A nanobody against an alphaproteobacterial histidine kinase

The starting design is a nanobody with this sequence: QVQLVESGGGMVQPGGSLRLSCAASGFPISKLTLSWVRRAPGKGPEWVSTILYTGNLKNYADSVKGRFTISRDNAKNTLYLQMNSLKPEDTALYYCAAINLYTMKLHWGQGTQVTVSS

Its target is a histidine kinase from Alphaproteobacteria, possibly a single domain of it: MIDWDRVAELRDEVGAEDFREVVDLFLEEVDEVIKRMKAMSDSSSLEQDLHFLKGSSLNLGFAAFSALCRDGEKAAREGRSEVINMAKIFDSYAQSRSEFISRAVA

Predicted structure:
């Protein structure tokens, strides 16, 4: 689920104190996007949301989740939003989030 | 590089008001996640408020809800914190923070001092 080499690289780049702030801000933003996506009944912002999720989550090492967002972004861009497995995307985020917090923050 | 400069701090009586500004340069704040963090004497950093890049929602620490308002003016590239009904426990050095979540680059200002005393 998580690319731990990328996590370690980011921690080294920003420093240990700033890394926690980066993580907190990332989780706050992504949690809100996920909440909004679960509440929506149409796909008007879906491509933009998946684009954001893809880019931001990859940089924090959420490799599996980011790959699902990338595939979803592509489908939405091509007008095929109905084939996107949103439940799988949400489950991947929940699992990635839990794994990340238990190891990177603990 | 994003540069952040806070201003608007000062001395104020309990119950008073202050408006903090965080002037940004080098990148549009409309594309950043923005927050205020404060450090009281002898204490570690305490999160105060965040204004989200996505969805434009505003979040506050329980200790400041109803008294503080975070906002931004994209045309002036400036983040604000309106602080009302100030209390002695609000005395702290207030920092703005900005992150681009596509790059994970976090930037801090130098801080502006707020002192609430009678």
């Amino acid at each position: 689920m998580i690319d731990w080499d990328r996590v370690a690289e980011l921690r080294d780049e920003v420093g240990a104190e700033d890394f926690r702030e980066v993580v907190d801000l990332f989780l706050e933003e992504v949690d809100e996007v996920i909440k909004r996506m679960k509440a929506m009944s149409d796909s008007s912002s879906l491509e933009q949301d998946l684009h954001f999720l893809k880019g931001s989550s990859l940089n924090l090492g959420f490799a599996a989740f980011s790959a699902l967002c990338r595939d979803g972004e592509k489908a939405a861009r091509e007008g095929r939003s109905e084939v996107i497995n949103m439940a799988k995307i949400f489950d991947s985020y929940a699992q990635s989030r839990s794994e990340f917090i238990s190891r990177a923050v603990a | 590089q994003v540069q952040l400069v806070e201003s608007g701090g000062g001395m104020v009586q309990p119950g008073g008001s202050l408006r903090l500004s965080c002037a940004a340069s080098g990148f549009p704040i409309s594309k950043l996640t923005l927050s205020w963090v404060r450090r009281a004497p002898g204490k570690g950093p305490e999160w105060v408020s965040t204004i989200l890049y996505t969805g434009n929602l505003k979040n506050y620490a329980d200790s400041v809800k109803g008294r503080f308002t975070i906002s931004r003016d994209n045309a002036k590239n400036t983040l604000y914190l309106q602080m009302n009904s100030l209390k002695p426990e609000d005395t702290a050095l207030y920092y703005c923070a900005a992150i681009n979540l596509y790059t994970m680059k976090l930037h801090w200002g130098q801080g502006t001092q707020v002192t609430v005393s009678s």

All structures and binding outcomes here are computed by a predictive model, not measured. Numbering is sequential along each chain and follows no antibody scheme.

The nanobody sits across a helical face of the target. Its CDR2 loop and Thr33 of CDR1 meet an acidic stretch of target Glu28, Glu29 and Glu32. CDR3 covers a hydrophobic patch that includes target Val22, Leu25, Phe26 and Phe52, while framework Trp108 hydrogen-bonds to target Asp18. Every replacement is in the binder, and each variant is made from and compared with the incumbent, the best design so far.

Variant 1 makes Tyr53→Phe and Gly55→Thr, and predicted affinity rises. Phe53 keeps the backbone hydrogen bond to target Glu29 and now also rests against that residue. Where glycine had no steady contact, Thr55 reaches target Glu32 and Arg36, a plausible source of the gain. Both replacements carry forward.

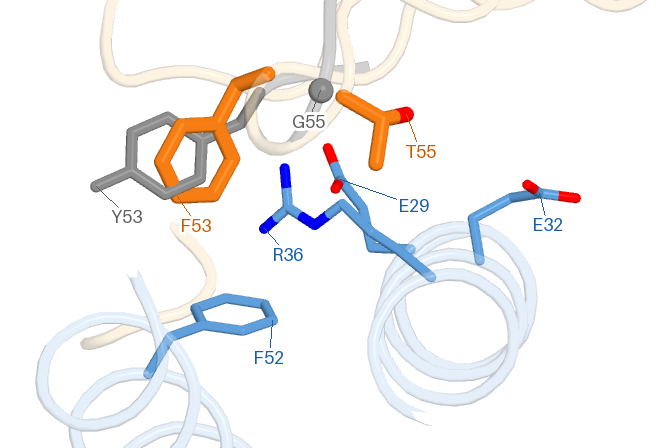
Tyr53→Phe and Gly55→Thr, with old side chains gray, new ones orange, and target Glu29, Glu32, Arg36 and Phe52 blue. In every panel, a dashed line is a polar contact in that particular model; a bond that most other predictions lack is treated as absent in the text.

Variant 2, with Phe53→Tyr, Leu101→Met and Met104→Leu, is predicted to strengthen binding. Met101 touches target Phe26, Glu29 and Phe52, as leucine did. Leu104 gives up target Leu10, Phe26 and Ser56 and picks up Leu60. The swap may fit the hydrophobic patch better, though no single replacement can be credited. This becomes the incumbent, with Tyr53 restored.

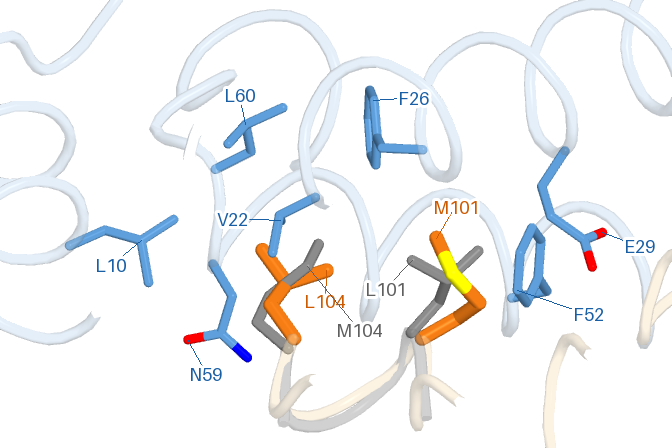
Met104→Leu and Leu101→Met among target Val22, Phe26, Phe52 and Leu60.

With Tyr53→Met and Leu104→Val in variant 3, predicted affinity falls. Met53 keeps tyrosine's partners, and Val104 keeps leucine's while adding target Leu10, so the contacts do not explain the decline.

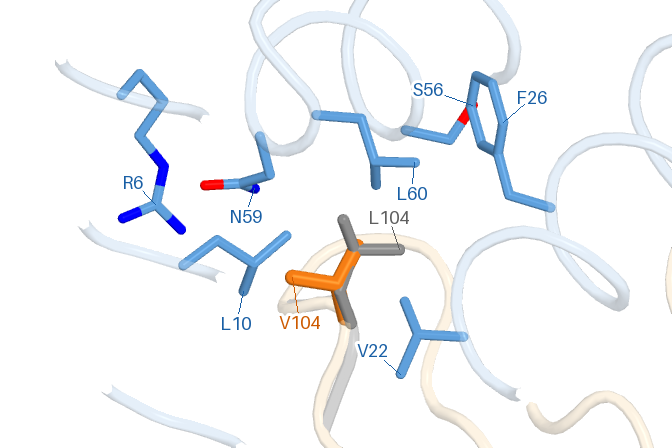
Leu104→Val beside target Leu10, Val22, Asn59 and Leu60.

Variant 4 combines Lys58→Ile, Ile99→Leu and Met101→Leu and is predicted to impair binding. Position 58 has no steady target contact, and the other two keep their partners. The cost may be indirect, since binder Thr50 loses target Glu28 and binder Tyr102 loses target His51 and Gly55.

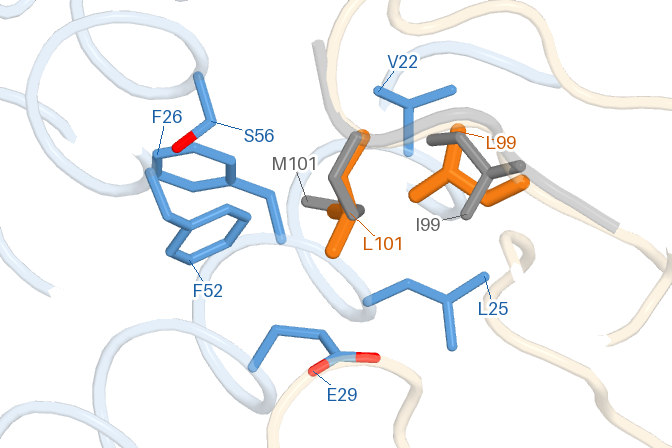
Met101→Leu and Ile99→Leu with target Val22, Leu25, Phe26 and Phe52.

Variant 5 carries Thr54→Tyr and Tyr102→Phe, and predicted affinity is about unchanged. Tyr54 trades threonine's side-chain hydrogen bond to target Glu29 for bonds to target Asp49 and the backbone of Gln48. Phe102 preserves tyrosine's contacts, suggesting that its hydroxyl contributes little. Variant 2 remains the incumbent.

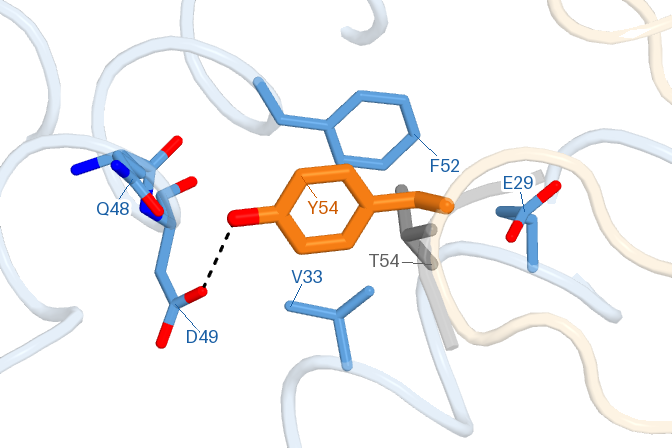
Thr54→Tyr near target Glu29, Gln48, Asp49 and Phe52.

Tyr53→Phe, Thr54→Ser and Leu57→Ile, in variant 6, leave predicted affinity roughly level. Ser54 keeps the hydrogen bonds to target Glu29 but, lacking threonine's methyl group, no longer reaches target Val33. The other two positions hold their contacts, and nothing carries forward.

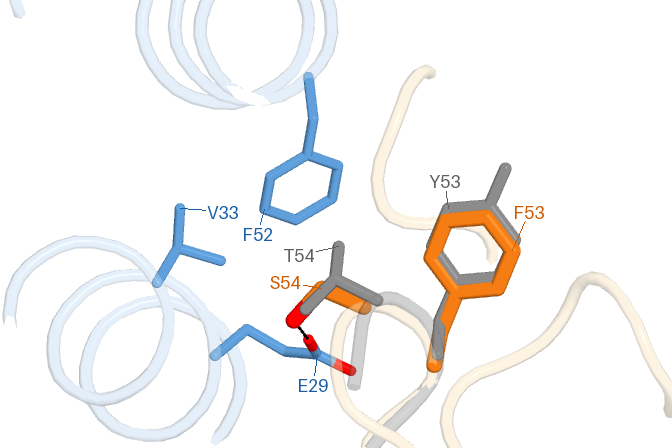
Thr54→Ser and Tyr53→Phe beside target Glu29, Val33 and Phe52.

Variant 7 introduces Thr54→Glu and Met101→Trp, and predicted affinity falls sharply. Glu54 loses the hydrogen bonds to target Glu29 and brings a negative charge close to target Asp49. Trp101 touches more of the target than methionine did, but binder Tyr102 parts from target His51 and Phe52, and binder Leu104 from target Val22. Repulsion and crowding may both contribute.

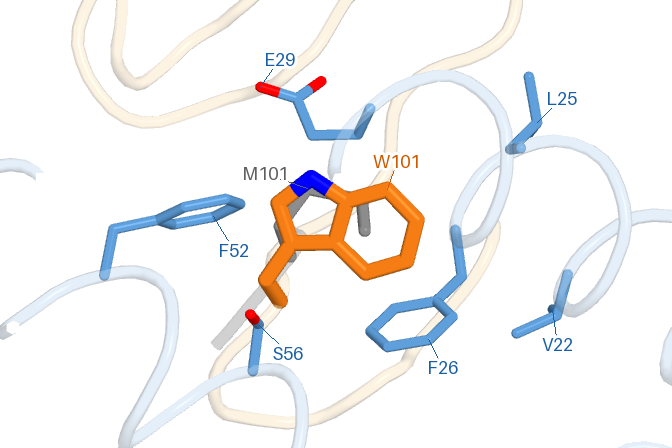
Met101→Trp among target Leu25, Phe26, Glu29, Phe52 and Ser56.

Variant 8, with Thr54→Asp and Leu57→Ile, is predicted to weaken binding greatly. Asp54 loses all of threonine's contacts and sits near target Asp49, while Ile57 only grazes target Glu32. Since Ile57 is tolerated in variant 6, repulsion between the carboxylates is the likelier cause.

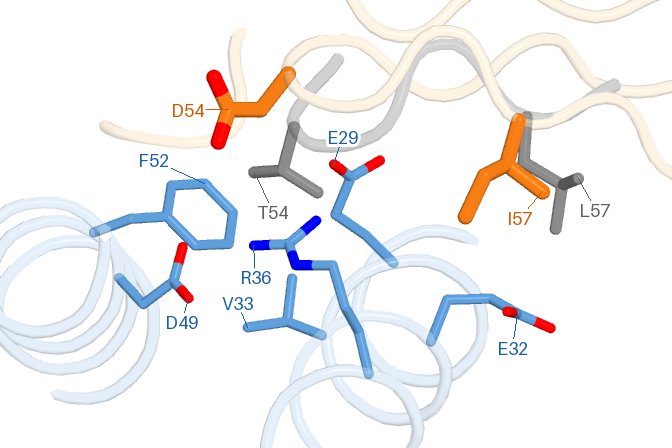
Thr54→Asp and Leu57→Ile with target Glu29, Glu32 and Asp49.

For Leu52→Arg and Tyr102→Phe in variant 9, predicted affinity is much lower. Arg52 forms salt bridges with target Glu28 and Glu29 but drops leucine's contact with Glu32, and binder Thr33, Thr50 and Thr55 all lose packing along that stretch. Phe102 is tolerated in variant 5, so arginine probably disturbs the fit more than its charge repays.

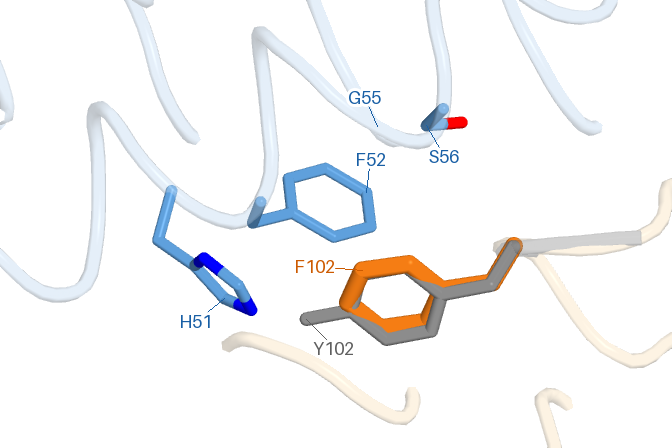
Tyr102→Phe beside target His51, Phe52, Gly55 and Ser56.

Variant 10 pairs Leu52→Ser with Ile99→Leu and is predicted to weaken binding. Ser52 hydrogen-bonds to target Glu29 but forfeits leucine's spread across Glu28, Glu29 and Glu32, which probably matters more. Leu99 keeps isoleucine's partners, although binder Tyr102 loses target His51.

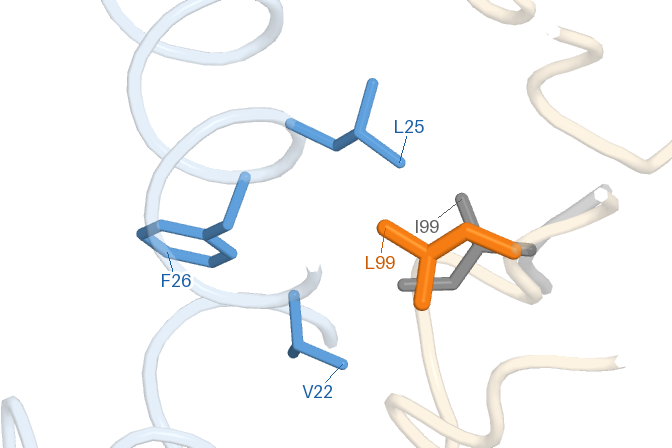
Ile99→Leu near target Val22, Leu25 and Phe26.

In variant 11, Leu52→Ser comes with Tyr53→Phe, and predicted affinity falls steeply. Serine again exchanges packing for a hydrogen bond, while Phe53 keeps tyrosine's contacts. This time binder Thr50 and Asn59 also let go of target Glu28, and binder Thr33 loses its packing against target Glu29. That wider loosening may explain the larger drop.

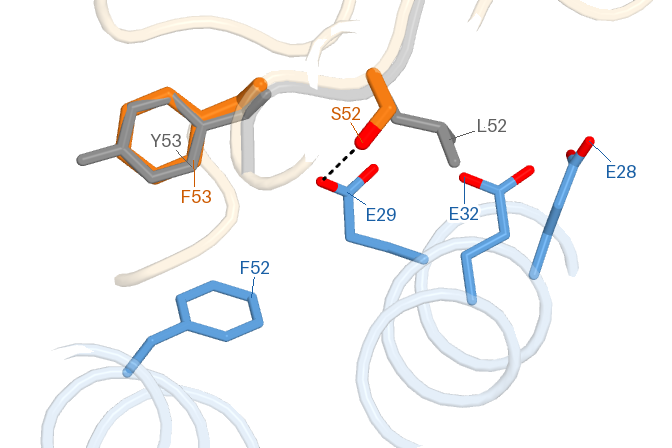
Leu52→Ser and Tyr53→Phe with target Glu28, Glu29, Glu32 and Phe52.

Thr55→Lys and Leu104→Trp, in variant 12, are predicted to impair binding severely. The nanobody cannot be placed reliably on the target, so there are no new contacts to interpret. Tryptophan may be too large for leucine's site by target Val22 and Leu60, but that is conjecture.

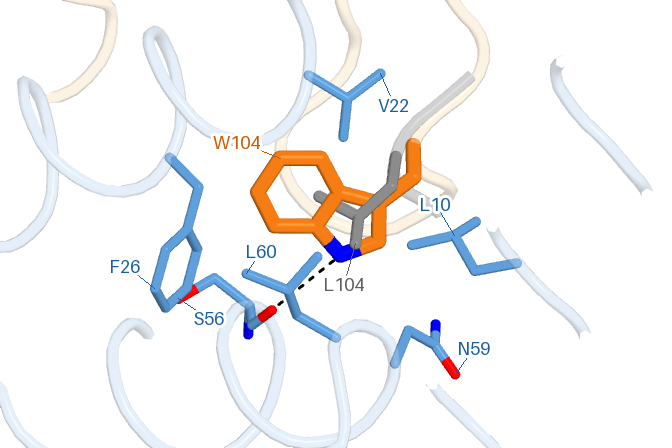
Leu104→Trp with target Leu10, Val22, Asn59 and Leu60.

Variant 13 makes Leu52→His and Met101→Leu, and predicted affinity is far lower. His52 gains a hydrogen bond to target Glu29 but misses Glu32, and binder Thr33 and Thr50 lose packing nearby. Leu101 retains methionine's partners. A polar bond at position 52 again looks like a poor trade, though Leu101 may share the cost.

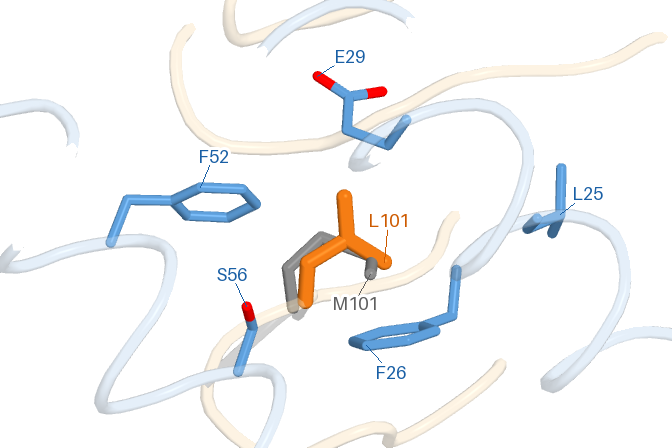
Met101→Leu beside target Phe26, Glu29 and Phe52.

Variant 14, with Thr54→Ala and Ile99→Leu, is predicted to improve binding. Ala54 gives up target Val33 and the side-chain hydrogen bond to Glu29, but keeps the backbone bond and the contact with target Phe52. Leu99 still meets target Val22 and Leu25. Elsewhere, binder Met101 gains target Ser56 and binder Tyr102 loses target His51. These shifts do not clearly explain the gain, but the hydroxyl at 54 appears dispensable. This is the new incumbent.

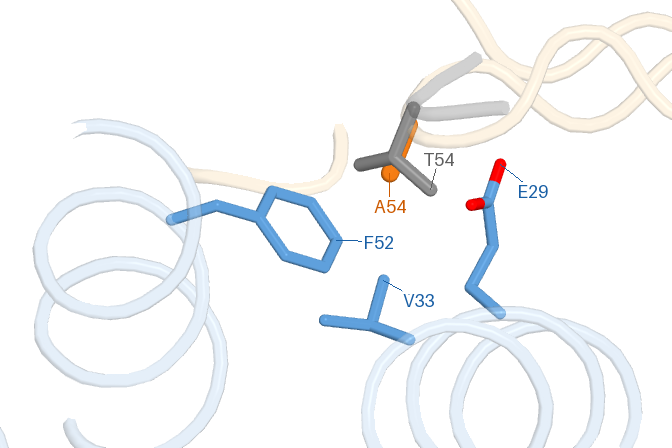
Thr54→Ala near target Glu29, Val33 and Phe52.

With Met101→Thr and Leu104→Val in variant 15, predicted affinity falls a long way. Thr101 loses target Phe26 and only brushes Glu29, Phe52 and Ser56, while Val104 loses target Leu60. The shorter side chains probably leave the hydrophobic patch underfilled.

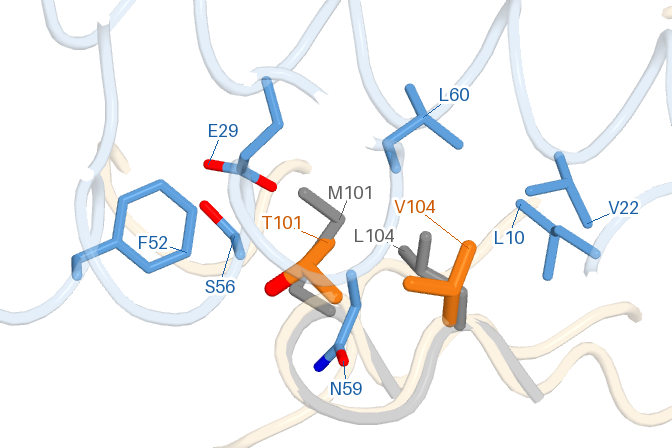
Leu104→Val and Met101→Thr among target Val22, Phe52, Ser56 and Leu60.

Variant 16 combines Leu52→Arg, Tyr53→Asn and Leu106→His and is predicted to weaken binding drastically. No dependable pose emerges, so the cause cannot be located. All three replacements make a packing side chain more polar, including Leu106, which in the incumbent lies against target Asp18, Glu21 and Val22.

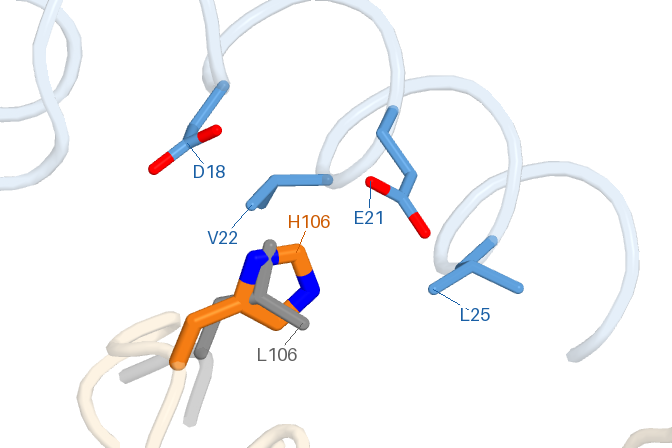
Leu106→His with target Asp18, Glu21, Val22 and Leu25.

The best design overall is variant 14, with a confidently modelled interface and much higher predicted affinity than the start. It carries Thr54→Ala, Gly55→Thr, Ile99→Leu, Leu101→Met and Met104→Leu.

Its sequence is: QVQLVESGGGMVQPGGSLRLSCAASGFPISKLTLSWVRRAPGKGPEWVSTILYATNLKNYADSVKGRFTISRDNAKNTLYLQMNSLKPEDTALYYCAALNMYTLKLHWGQGTQVTVSS

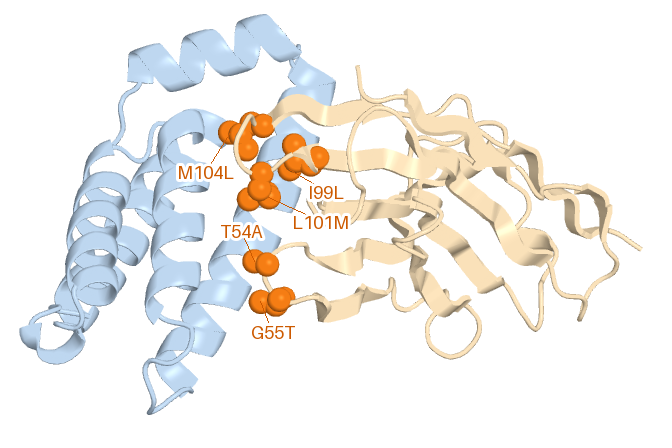
The final complex, target pale blue and binder pale orange, with side chains that differ from the start as orange spheres.

Along the target's acidic stretch, the predictions favor close packing around a few anchoring hydrogen bonds. Binder Thr33 and the backbone at 53 and 54 hold target Glu29, binder Asn59 holds target Glu28, and binder Thr55 and Leu57 cover target Glu32. Leucine is preferred at 52 and an aromatic ring at 53. Position 54 accepts neutral side chains of varied size, with alanine in the best design.

On the hydrophobic side, they favor binder methionine at 101, an aromatic ring at 102, leucine at 104 and 106, and leucine or isoleucine at 99, with Trp108 at the edge. They disfavor an acid at 54 beside target Asp49, polar or charged residues at 52 even when these add bonds, and side chains at 101 or 104 that are shorter or much bulkier. Because every variant changes several residues, these preferences for individual positions remain inferences.